# Replacements in a minibinder against an actinomycete integrase

The target is an integrase from Actinomycetes, possibly a single domain of the full protein.

Target sequence: MTNHQPDADPDATIARTAVYEYLTARSEHWRQLAIATHDGDRQAIYHAAENRLTRWREQGTLDSWVANDVLEAAKQNAAREHSEALATPVGSAVSEAAVQRVQAIRRWCRAQGYVLSDDVTEGE

The site is helical and mixes aromatic, aliphatic and charged side chains. The binder is a 64-residue miniprotein that meets it with two helices.

Starting binder: REIREILRELFEELFDRLIRIVRRIRRRRRRGDGDDDDDDEEEFDRLLDELFKVEIIYIALAAA

Binder helix 1 lies against the target's Trp30, Asp41, Arg42, Ile45 and Tyr46. Helix 2 runs from the target's Ala48, Ala49 and Arg52 toward Trp56, Trp65 and Asp69. All structures and binding outcomes here are computed, with no experiment behind them.

Each mutant is made from, and compared with, the reference: the best design so far, initially the starting binder. Replacements always refer to binder positions.

## A60R

A60R is predicted to bind much more tightly and becomes the reference. Binder Ala60, on helix 2, has no lasting contact with the target. Arginine reaches across to form a salt bridge with target Asp69, pack against Ala73 and hydrogen-bond to Gln76. Its length and positive charge probably let it use a polar patch beyond alanine's reach.

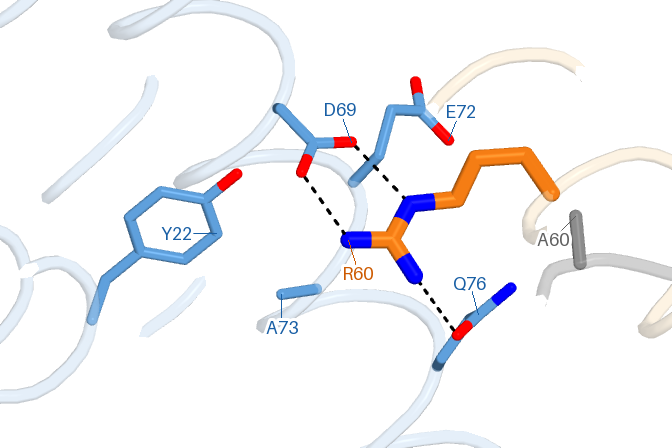
A60R near target Asp69, Ala73 and Gln76, with the old side chain gray, the new one orange and target residues blue. These views use one predicted model apiece and draw its polar contacts as dashes; the text follows the consensus of the predictions, so the two can differ.

## R26A/I56L

Predicted affinity falls sharply with R26A/I56L, so neither is kept. Binder Arg26, on helix 1, forms a salt bridge with target Asp41 and a hydrogen bond to the Gly40 backbone; alanine loses both. On helix 2, Leu56 retains isoleucine's contacts with target Trp65 and Asp69 and adds the target's own Arg26. The binder also shifts. The lost polar anchor is a plausible cause, but the two effects cannot be separated.

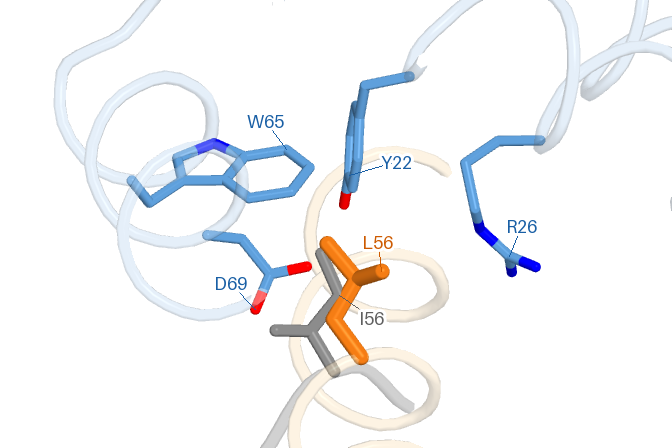
I56L beside target Arg26, Trp65 and Asp69.

## D45Q/F52P

D45Q/F52P ranks lower and is set aside. On helix 2, Gln45 turns aspartate's salt bridge with target Arg52 into a hydrogen bond. Binder Phe52 lies among target Trp30, Ala49, Arg52, Leu53, Trp56 and Trp65. Of these, proline retains only Leu53 and Trp56, though it gains a backbone hydrogen bond to target Arg26. Proline tends to disrupt helices, making it the likelier culprit.

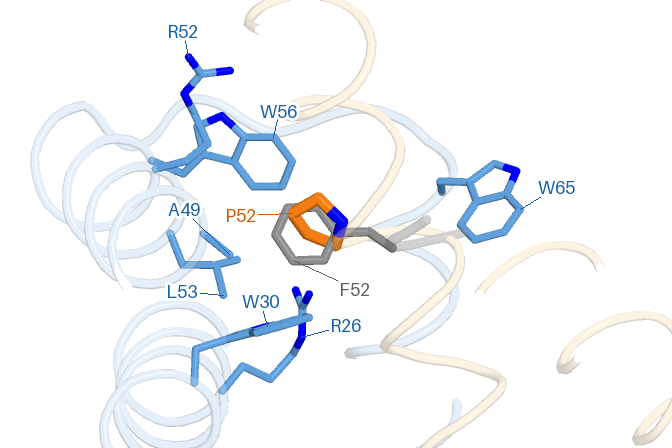
F52P among target Trp30, Ala49, Arg52, Leu53, Trp56 and Trp65.

## F15W/A63N

F15W/A63N is predicted to bind more weakly, and the reference stays. On helix 1, Trp15 meets the same target residues as phenylalanine: Arg42, Ile45 and Tyr46. Binder position 63, near the end of helix 2, only grazes target Gln76 with either side chain. These contacts leave the loss unexplained.

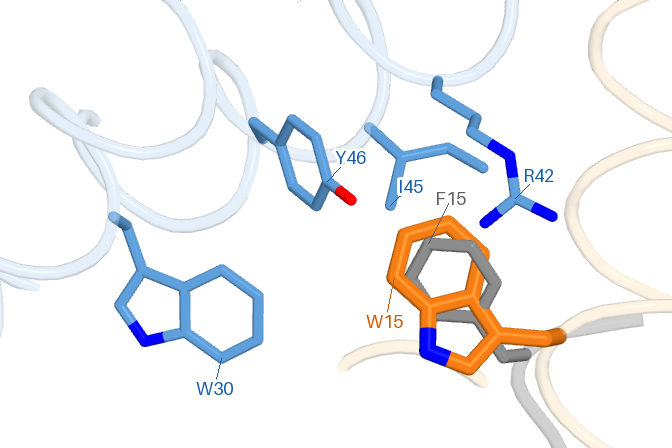
F15W against target Arg42, Ile45 and Tyr46.

## V22Y/R60L

V22Y/R60L comes out far behind in the prediction and is dropped. Tyr22, on binder helix 1, keeps valine's contact with target Asp41 and adds Ala44. Leu60 rests against target Gln76 but can make neither arginine's hydrogen bond there nor its salt bridge with Asp69. The binder moves, and its Ile56 leaves target Trp65. Losing arginine's polar contacts probably contributes.

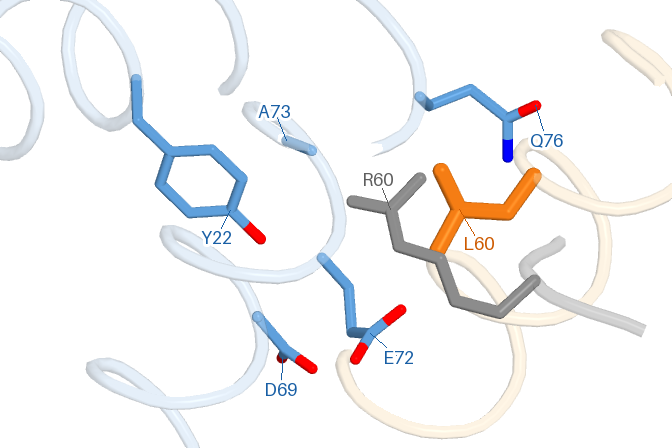
R60L near target Asp69, Ala73 and Gln76.

## R23E

The predicted effect of R23E is negative, so arginine stays. Binder Arg23, on helix 1, lies against target Asp41 and forms a salt bridge with it. Glutamate instead brings two negative charges together, probably exchanging attraction for repulsion.

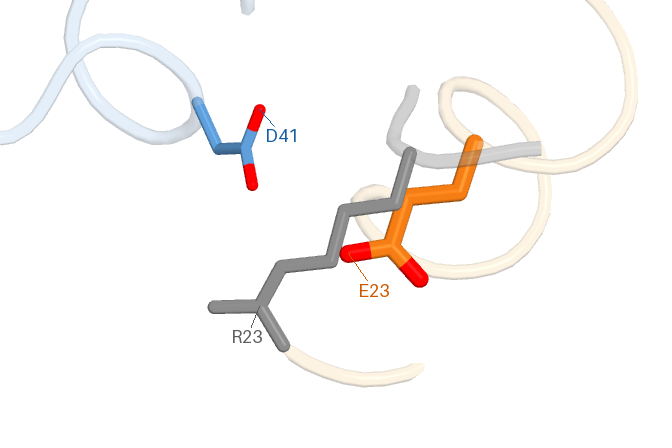
R23E beside target Asp41.

## L18K

L18K ranks far lower and is not retained. Binder Leu18, on helix 1, makes a hydrophobic contact with target Ile45. The mutant has no reliable predicted placement, so its contacts cannot be read. A charged lysine plausibly suits this nonpolar spot poorly.

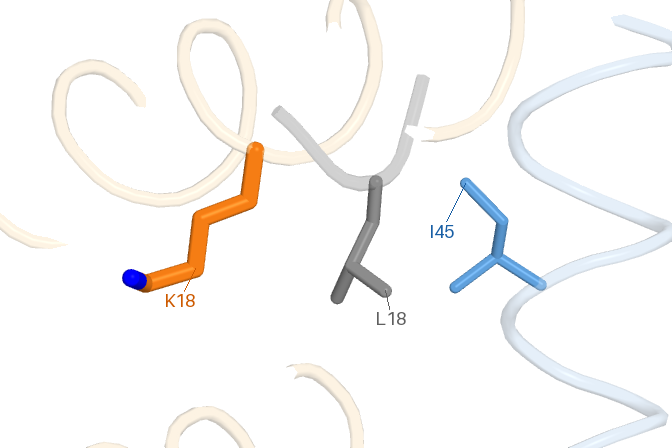
L18K at target Ile45.

## E55G

With E55G, predicted affinity falls and the reference is unchanged. Binder Glu55, on helix 2, pairs with target Arg26 through a salt bridge and lies against Trp30. Glycine has no side chain to do either, and its flexibility may also loosen the helix.

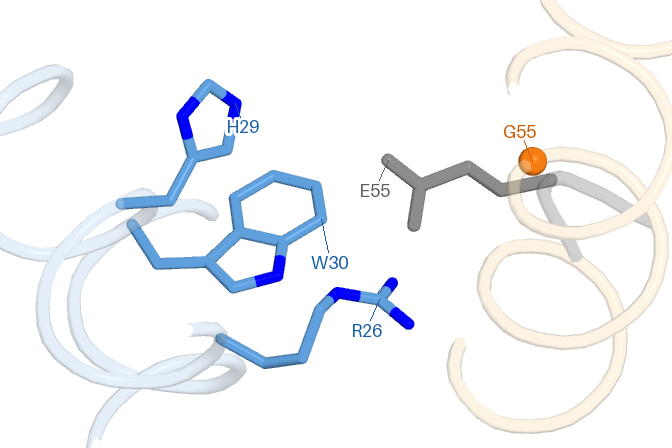
E55G near target Arg26, His29 and Trp30.

## R60Y

R60Y is predicted to bind more weakly, leaving arginine in place. Tyrosine settles against target Glu72 and gives up the contacts with Asp69, Ala73 and Gln76. This single replacement suggests that bulk alone cannot substitute for arginine's charge and hydrogen bonding.

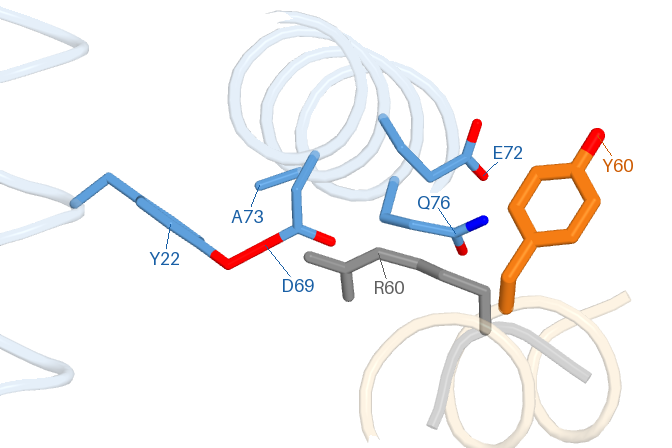
R60Y near target Asp69, Glu72, Ala73 and Gln76.

## L48E

The predicted effect of L48E is strongly negative, and it is discarded. Binder Leu48, on helix 2, covers target Ala48 and Ala49. With glutamate, the prediction finds no dependable binding arrangement. The alanines' methyl groups cannot compensate for stripping water from a carboxylate, which may explain the result.

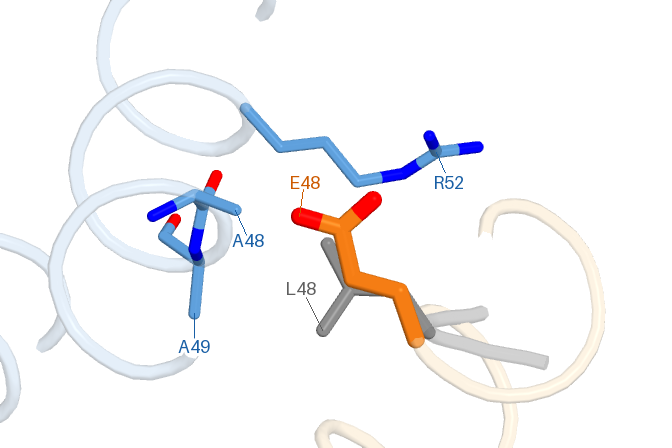
L48E at target Ala48, Ala49 and Arg52.

## D49E/R60T

D49E/R60T comes out behind in the prediction and is not adopted. Binder Asp49, on helix 2, forms a salt bridge with target Arg52, whereas the longer glutamate leans on Trp56. Thr60 only brushes target Gln76 and loses the bridge to Asp69. Either change could contribute, although the result fits the earlier losses on removing Arg60.

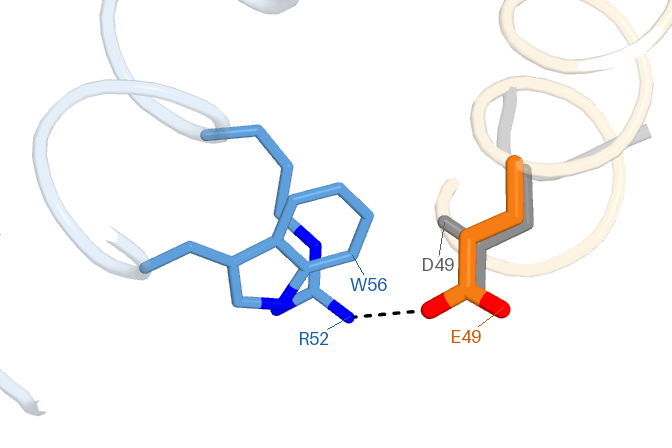
D49E near target Arg52 and Trp56.

## F52I

F52I is predicted to bind more tightly and becomes the reference, retaining A60R. Isoleucine keeps contact with target Ala49, Arg52, Leu53 and Trp56 but, in this model, not Trp30 or Trp65. Binder Asp45 loses its salt bridge, while binder Ile19 and Val22 gain contacts with target Asp41 and Ile45, respectively. A compact hydrophobic side chain may let the helices seat better, provided it does not disturb the backbone as proline can.

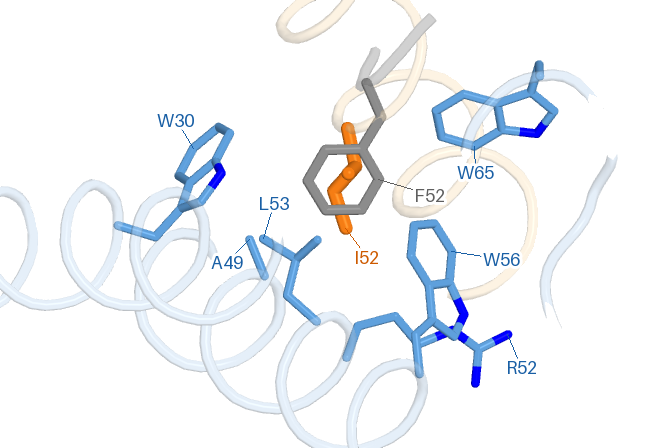
F52I among target Trp30, Ala49, Arg52, Leu53, Trp56 and Trp65.

## F15M/D49T

Predicted affinity rises with F15M/D49T, and both join the reference. Met15 keeps phenylalanine's contacts with target Arg42, Ile45 and Tyr46. Thr49 gives up the salt bridge with target Arg52 and only skims that residue, Trp56 and Trp65.

Elsewhere, binder Glu12 gains a salt bridge with target Arg42 and binder Asp45 regains its bridge with Arg52, while binder Ile19 and Val22 lose some packing. Flexible methionine may fit more easily than a ring, but neither replacement can be credited separately.

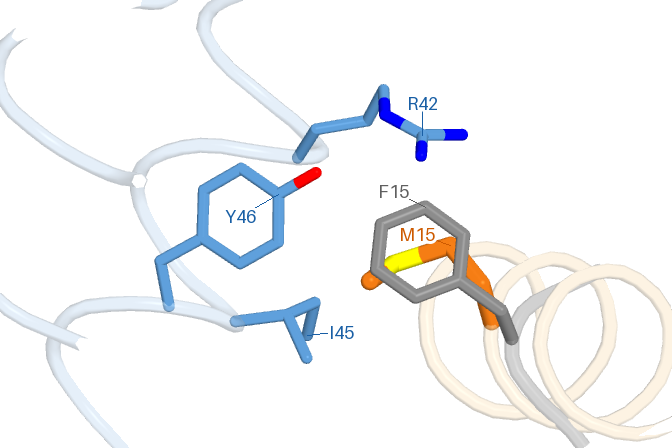
F15M against target Arg42, Ile45 and Tyr46.

## I56F

I56F leaves predicted affinity about the same and is not kept. Like isoleucine, Phe56 touches target Arg26 and Trp65. It trades target Asp69 for Leu53, which binder Ile52 then no longer touches. The ring seems to redistribute packing without improving it.

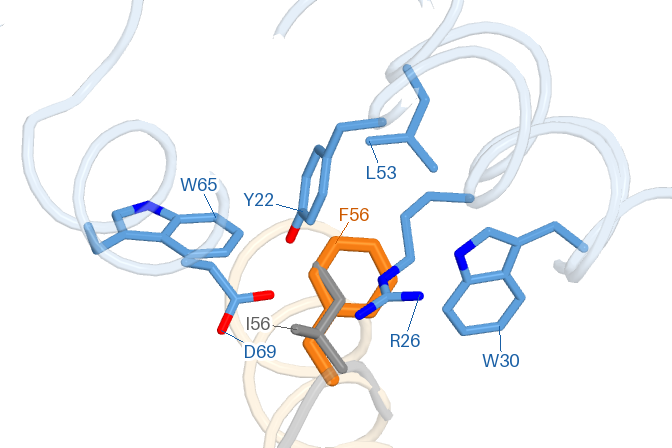
I56F near target Arg26, Leu53, Trp65 and Asp69.

## E42R/D45N

E42R/D45N ranks about level, so the reference stands. Binder position 42, on helix 2, makes no persistent target contact with either charge. Asn45 replaces the salt bridge to target Arg52 with a hydrogen bond and packing, which may be adequate compensation.

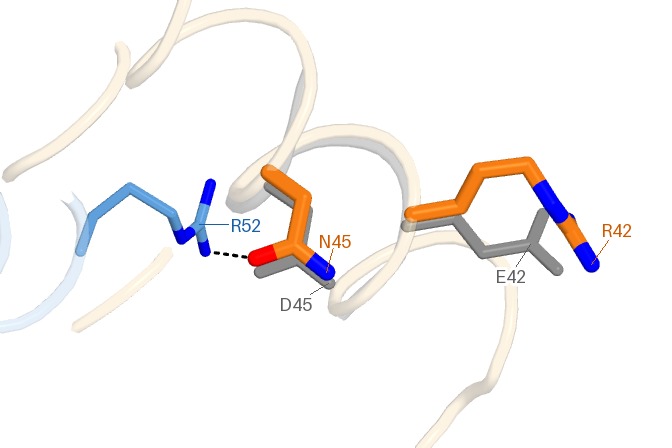
D45N and E42R, with target Arg52.

## V22Y

V22Y alone makes little predicted difference and is not carried forward. Valine now only grazes target Ile45, while tyrosine rests on both Ala44 and Ile45 without evident benefit. This points to R60L as the main cause of the earlier V22Y/R60L loss, although the reference has since changed.

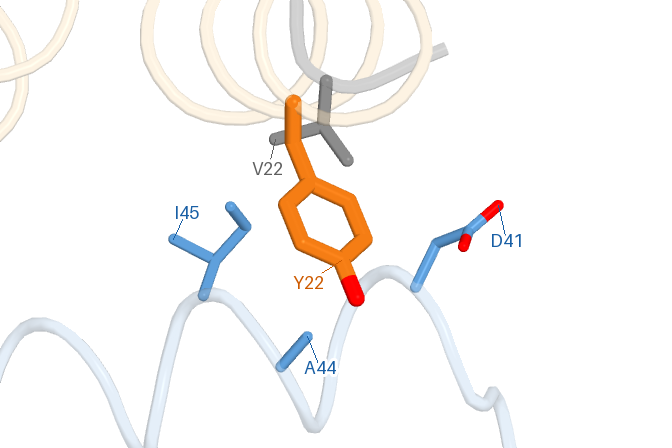
V22Y near target Asp41, Ala44 and Ile45.

## D45N

D45N alone is essentially neutral in the prediction, and aspartate stays. Asparagine again hydrogen-bonds to target Arg52 in place of the salt bridge, suggesting that a polar partner suffices here.

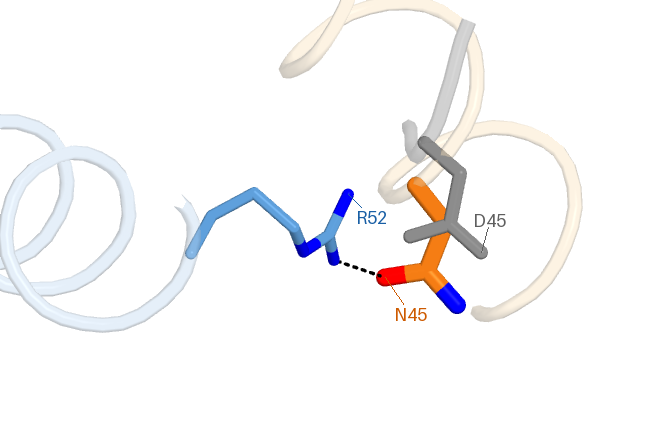
D45N beside target Arg52.

## The resulting design

The best design carries F15M/D49T/F52I/A60R. It is predicted to bind much more tightly than the starting binder, with a confidently modelled interface.

Final binder: REIREILRELFEELMDRLIRIVRRIRRRRRRGDGDDDDDDEEEFDRLLTELIKVEIIYIRLAAA

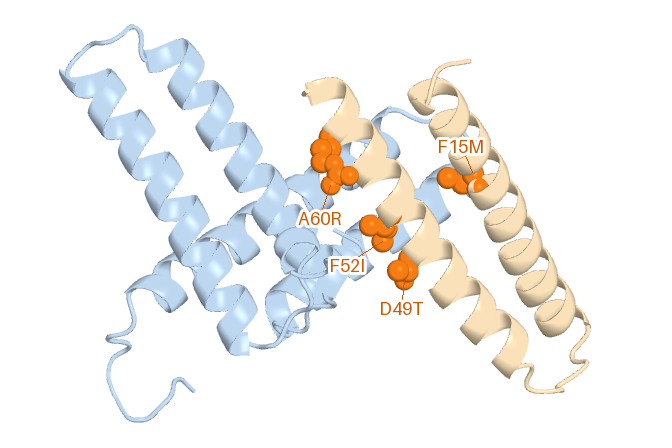
The whole final complex, with the target pale blue, the binder pale orange and side chains that differ from the start as orange spheres.

## What this target wants from a binder

The predictions favor a hydrophobic center. Binder Leu18 covers target Ile45, Leu48 covers Ala48 and Ala49, and Ile52 sits by Leu53 and Trp56, where it outranks phenylalanine. Methionine at binder position 15 and threonine at 49 are favored as a pair.

Around that center, they favor complementary charges: binder Arg60 at target Asp69, Glu55 near target Arg26, His29 and Trp30, and Arg23, probably with binder Arg26, at target Asp41. There is more freedom at binder positions 22 and 56, which accept aromatic rings, and at 45, which accepts asparagine.

The predictions argue against lysine at binder position 18, glutamate at 23 or 48, glycine at 55, uncharged side chains at 60 and, less certainly, proline at 52.